# A minibinder against a bacterial effector-binding domain

The target was a bacterial transcription activator effector binding domain-containing protein from Bacillota, possibly a single domain of it.

Target sequence: MTKLEVKQNKKLVLKQVLVKQHKNIELDKFEEKLNHFTNQLQLFKVQTFGPLVTRNAGTTIHDDGNLTTDYELYIQAHDYKQYKHSFQIKERLEFPNCIYLKFKGKPEDLHYAHSKLDLYLYEEGLTSNGDVITVLINEYPEQIEVDLFRPVASL

Starting minibinder, 72 residues: QIVLYFLNNNDEDYRQFKEILQSIITNYLASKDPESAVIKLAFLLRYYPKKDKELRELAFKIKRKIIEKYEQ

Modelled complex:
Amino acid sequence: MTKLEVKQNKKLVLKQVLVKQHKNIELDKFEEKLNHFTNQLQLFKVQTFGPLVTRNAGTTIHDDGNLTTDYELYIQAHDYKQYKHSFQIKERLEFPNCIYLKFKGKPEDLHYAHSKLDLYLYEEGLTSNGDVITVLINEYPEQIEVDLFRPVASL
Amino acid sequence: QIVLYFLNNNDEDYRQFKEILQSIITNYLASKDPESAVIKLAFLLRYYPKKDKELRELAFKIKRKIIEKYEQ
């Protein structure tokens, strides 16, 4: 069995980034937003480089008790500036101080990786804003490979 | 499924979360559906129950055992 190994002091940098921001999205709408993002990339024939990156930026409990989440979707693209009519663009996006864990395994086991990161934060006394950044490296029917990053407050 | 970011801002929501968490822990300890309980527990503990130190310590103790079993 592969041991889950958390590393500190990791930095994630993206360059020439297309961004799609989704706020207050119900939990069951995430896959729809992801598919729309990838379909737009195909429609515009975007020359992407590097992996799809997602950021879960938090969950809100509304006054009526309803729950929503904020997502951001990222992809790096060679000629990114020409797509600002459909995406927000950023020359550079940086997450300078993260704990990090590479997970390779069954999709149903991904929650163990998230749990390991949560346990590490607790045991080390680290503070995080709750963001989870996922870099999708490989996806197969019974195996995913992702890099997980969680921003932490300075030590 | 609930993703709870601001649980500590509402005492009633916090109480409901605590009851749900305690029910999941009870099911895990009874071994009735340990795999489902593990998944639910991992998800819910992402949002630390700051108001209840004893519940937080119990939840992370359970989380530690689950991870250790997986890593064997």

The site on the target comprised a helical surface from E108 to E123, strand residues including N56 to H62, L67 and V132, and nearby loops, among them T2 to L4. All structures and binding effects described here were computed, and none was measured. Each variant was compared with the template, the best design up to that point, and all replacements were in the binder.

## 1. I2Y and I67E

I2Y, in the N-terminal loop, and I67E, in helix 3, were together predicted to be harmful. Neither the starting design nor this variant had a reliable pose, so contacts offered no explanation. The starting design remained the template.

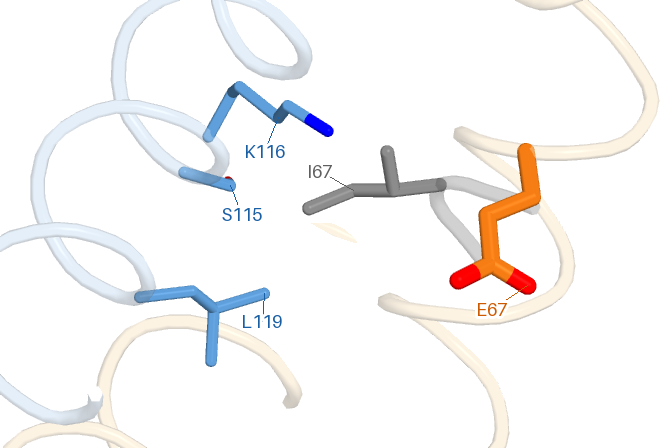
I67E with target S115, K116 and L119, showing the old side chain in gray, the new in orange and target residues in blue. Dashes in these pictures mark polar contacts in a single prediction; the description keeps to bonds found in a majority of the models.

## 2. R46Y and E71P

With R46Y in helix 2 and E71P in helix 3, predicted affinity fell. The binding mode was still uncertain, leaving the cause unknown, and neither replacement was kept.

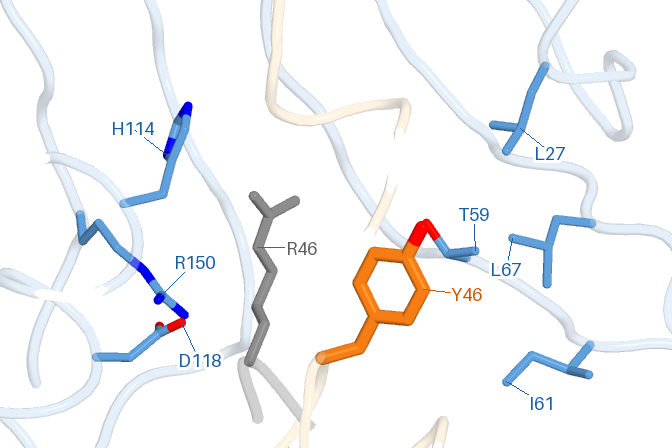
R46Y with target residues including T59, H114, D118 and R150.

## 3. A42N

A42N, in helix 2, raised predicted affinity sharply. A defined pose emerged, in which N42 hydrogen-bonded to target S115 and the backbone of H111. An amide can both donate and accept hydrogen bonds, as alanine's methyl group cannot, and it probably anchored the binder to the target helix. This variant became the template.

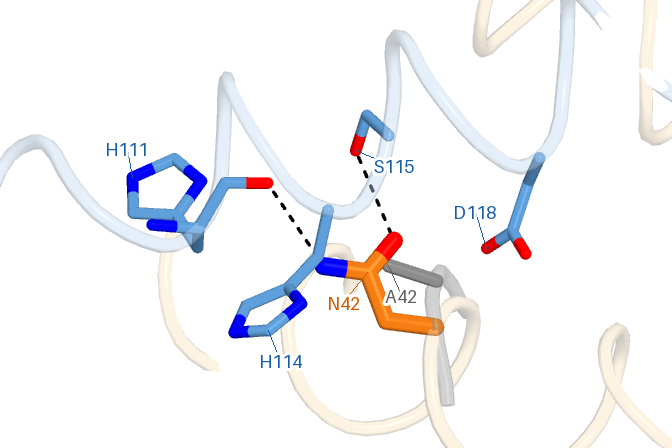
A42N with target H111, H114, S115 and D118, the old binder superimposed on the new pose.

## 4. E35A

E35A, also in helix 2, was predicted to be very harmful. The glutamate had no persistent partner, and alanine only grazed target H111. Farther away, binder Q1 lost its contacts with target T60 and D63, and binder L4 its packing against T59. The local contacts did not explain so large an effect. The variant was dropped.

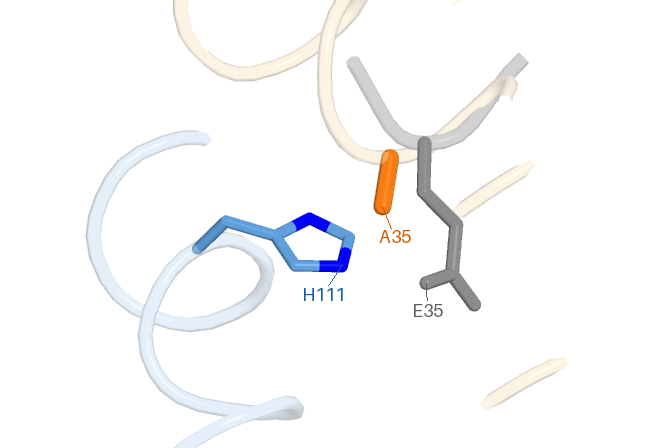
E35A beside target H111.

## 5. E71D

Predicted affinity fell with E71D, near the end of helix 3. Glutamate had packed against target L4, hydrogen-bonded to its backbone and formed a salt bridge with K116. Aspartate kept only the salt bridge, and binder Y70 lost contact with target T2. The shorter side chain apparently could not reach the target's N-terminal loop, and E71 stayed.

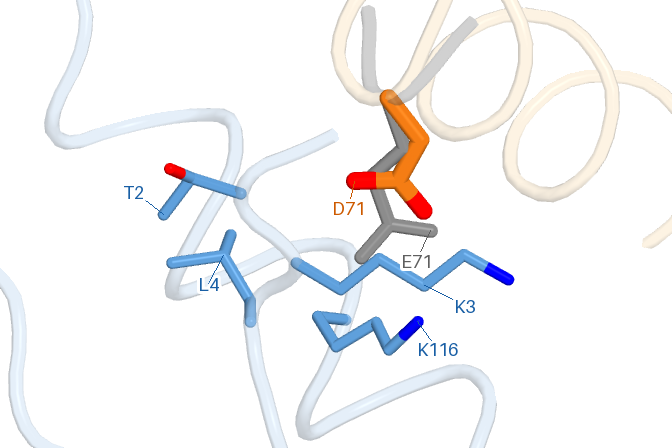
E71D with target T2, K3, L4 and K116.

## 6. Q1L and E71D

Combining Q1L with E71D lowered predicted affinity steeply. Leucine preserved the packing on target T60 and the backbone hydrogen bond to D63, but traded a hydrogen bond to H62 for nonpolar contact. D71 now had no lasting partner, and binder Y47 and Y70 lost links to target G58 and T2, respectively. Since E71D was unfavorable alone, leucine could not take all the blame. Both were discarded.

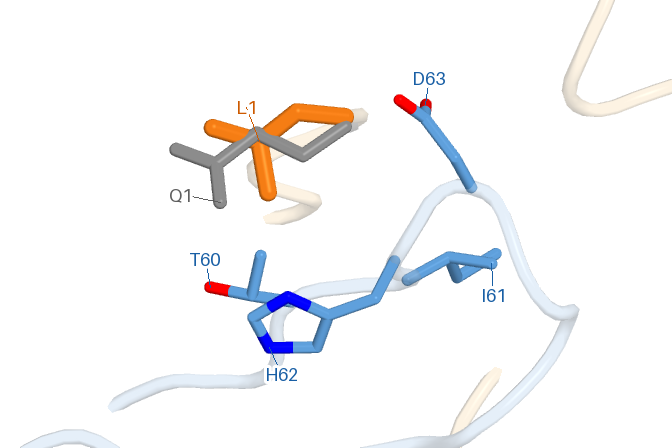
Q1L with target T60, I61, H62 and D63.

## 7. F60M

F60M, in helix 3, was predicted to be harmful. Both side chains lay against target D118, L119 and Y122, although the variant lost packing between binder F43 and target T59, and between binder L44 and target L67. A flat, rigid ring may have seated the binder better than a flexible methionine. F60 was retained.

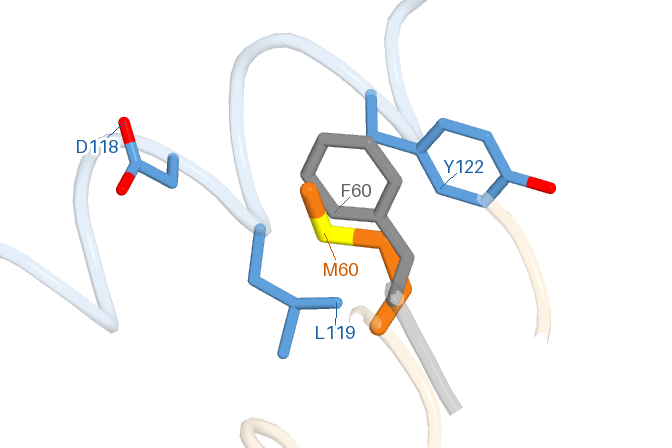
F60M against target D118, L119 and Y122.

## 8. Q1S and Y5K

Q1S and Y5K, both in the N-terminal loop, were jointly predicted to be helpful. Serine gave up glutamine's contacts with target T60 and H62 but kept the backbone hydrogen bond to D63. Tyrosine had packed on A57 and G58 and hydrogen-bonded to D131, whereas lysine merely brushed A57. Binder Y47 also left target T59. These losses did not account for the gain, but the pair entered the template.

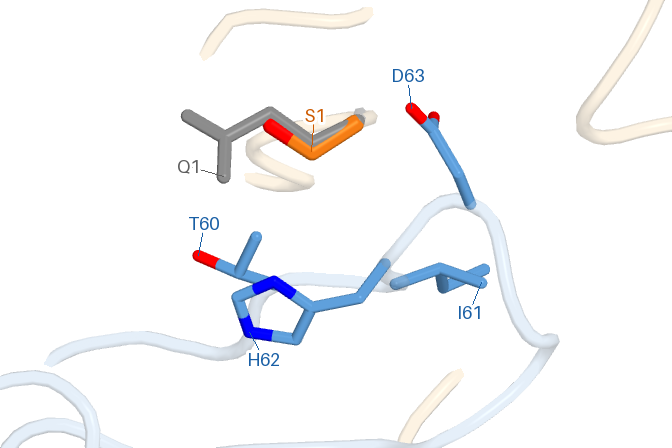
Q1S with target T60, I61, H62 and D63.

## 9. I2V

I2V was predicted to be harmless. Both residues made a backbone-to-backbone hydrogen bond with target I61, an interaction unlikely to need isoleucine's extra carbon. Binder Y47 lost its hydrogen bond to the target G58 backbone at no evident cost. With nothing gained, the template stood.

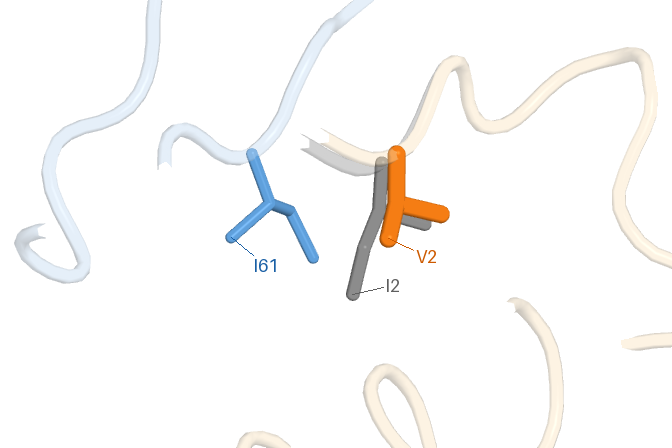
I2V beside target I61.

## 10. V3S and K5Y

When V3S was paired with K5Y, predicted affinity fell. Like valine, serine scarcely met target T59 and T60. The restored tyrosine regained its contacts with A57, G58 and D131, and binder Y47 again packed on T59. Tyrosine may have been a liability despite these contacts, or valine's preference for an extended backbone may have been missed. Neither replacement was adopted.

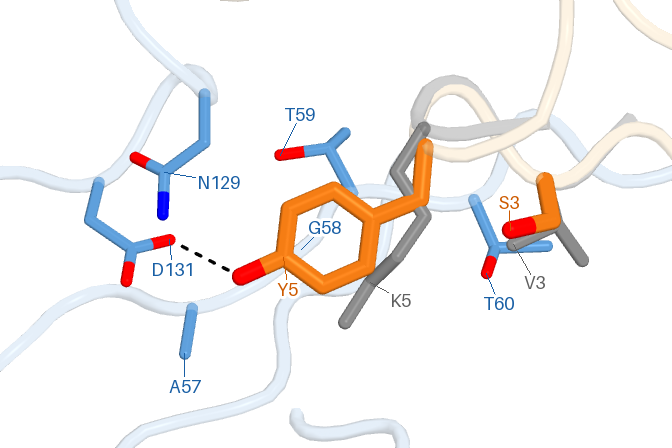
K5Y and V3S with target A57 to T60, N129 and D131.

## 11. E57D and E71Q

E57D and E71Q, both in helix 3, left predicted affinity about level. D57 hydrogen-bonded to target Y122, which glutamate had only skimmed. Q71 packed on target L4, but lacked E71's contact with K3, hydrogen bond to the L4 backbone and salt bridge with K116. Either the changes offset each other, or length mattered more than charge at position 71. The template was unchanged.

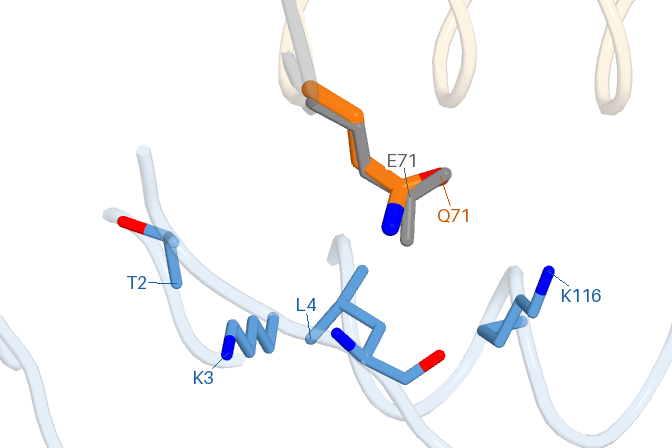
E71Q with target T2, K3, L4 and K116.

## 12. R46K and E57D

R46K with E57D was predicted to be severely harmful. Arginine had packed on target V132, despite the nearby positive charge of R150, while lysine made only glancing contact with T59. D57 again bonded to Y122. The pose shifted: binder F43 and Y47 moved onto target I61, and the N-terminal loop lost its backbone hydrogen bonds to T59, I61 and D63. The earlier tolerance of D57 made lysine the likelier cause, though it was not tested alone. The pair was rejected.

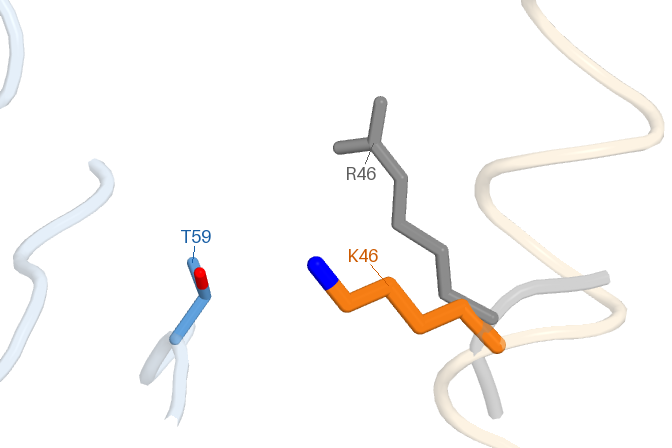
R46K near target T59, with the old binder superimposed on the new pose.

## 13. L4S and Y70W

L4S, in the N-terminal loop, and Y70W, in helix 3, brought a large fall in predicted affinity. Leucine had packed on target T59 and I61 and paired with the T59 backbone. Serine held no stable contact, and binder S1 and I2 lost their backbone hydrogen bonds too. Tryptophan kept tyrosine's packing on target L4 and Y112, exchanging D109 for M1 and F103. Leucine may have pinned the loop to the target strand, but the two effects were not separated. Neither change was kept.

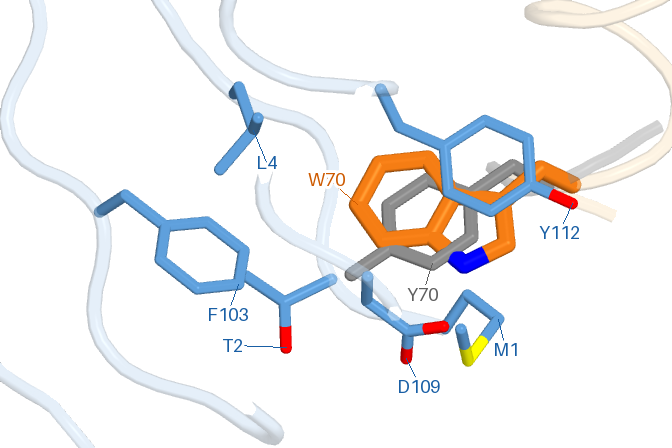
Y70W with target M1, T2, L4, F103, D109 and Y112.

## 14. I20V and E35S

I20V, in helix 1, and E35S were together predicted to be harmless. Valine still packed on target I61, which binder I2 now also leaned against, and serine, like glutamate, found no regular partner. A charge at position 35 thus seemed dispensable, leaving the alanine result unexplained. The template stayed as it was.

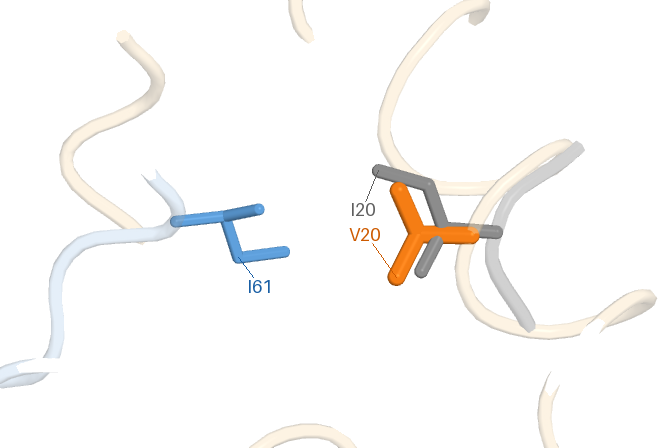
I20V against target I61.

## 15. R56P and E71R

With R56P and E71R in helix 3, predicted affinity fell a long way. Proline lost most of arginine's contact with target Y122 and, lacking a backbone NH, may have distorted the helix. R71 gave up the contacts with target K3 and L4 and put a positive charge beside K116, in place of a salt bridge. Either could have contributed, and both were set aside.

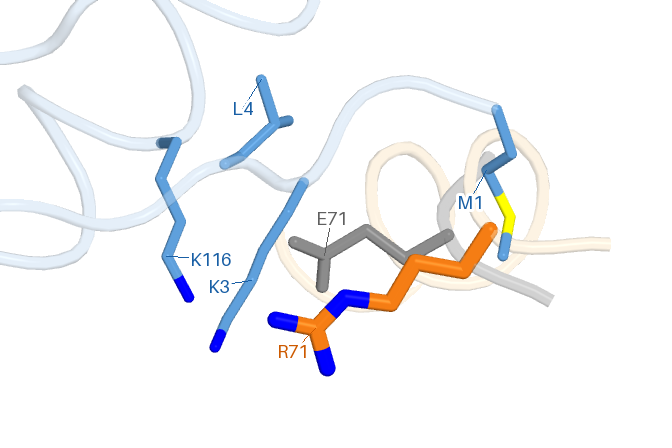
E71R with target M1, K3, L4 and K116.

## 16. K40R and R56K

K40R, in helix 2, and R56K made little difference to predicted affinity. R40 kept lysine's packing on target L67 and added a hydrogen bond to the G65 backbone, while K56 rested on Y122 as arginine had. Either long, basic side chain seemed to serve at these positions. The variant was not carried forward.

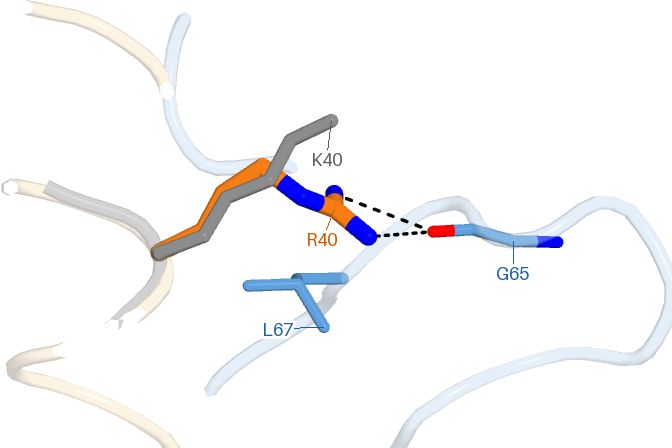
K40R with target G65 and L67.

## 17. K63L and I66V

K63L and I66V, both in helix 3, raised predicted affinity. Leucine kept lysine's packing on target S115, but lost the hydrogen bond to it and all contact with D118, including a salt bridge. Valine, like isoleucine, lay against Y112. Binder N42 gained packing on target H114 and S115, and E71 on T2. The smaller side chains may have let the helices settle closer, though neither could be credited alone. This variant became the template.

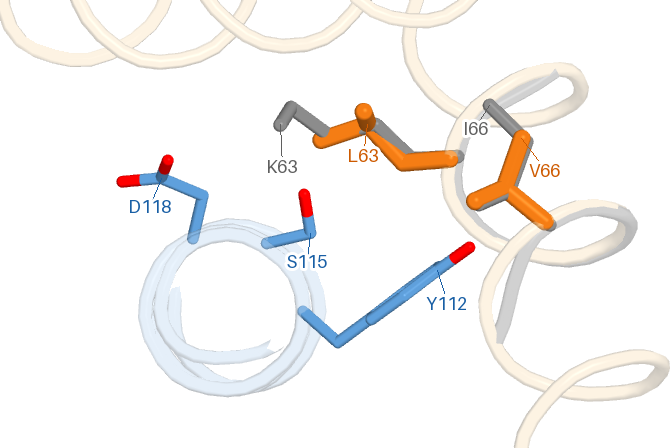
K63L and I66V with target Y112, S115 and D118.

## What the target favors

The best design carried Q1S, Y5K, A42N, K63L and I66V. It had a confidently modelled interface and far higher predicted affinity than the start.

Final sequence: SIVLKFLNNNDEDYRQFKEILQSIITNYLASKDPESAVIKLNFLLRYYPKKDKELRELAFKILRKVIEKYEQ

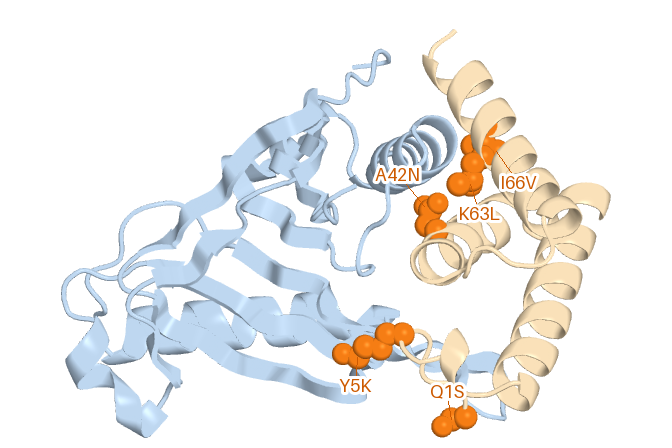
The final complex, with the target in pale blue, the binder in pale orange and side chains that differ from the start as orange spheres.

The predictions favored asparagine at binder position 42, hydrogen-bonded to target H111 and S115. Along the same target helix, they favored an aromatic F60 against L119 and Y122, and the compact nonpolar pair L63 and V66 against S115 and Y112. In the final model, binder I67 and Y70 extended this surface, and R64 formed a salt bridge with target E123. Position 71 was best served by a long acid or perhaps amide, able to reach target L4.

On the strand side, the models favored backbone hydrogen bonds from the binder's N-terminal loop to target T59, I61 and D63, with S1 and K5 preferred as a pair and leucine at position 4. Binder F43, L44 and Y47 supplied bulky packing, and R46 reached target V132.

The predictions argued against A35, M60 and D71 individually, and, less certainly because they came in pairs, against S4, K46, P56 and R71. Extra contacts alone did not reliably raise predicted affinity.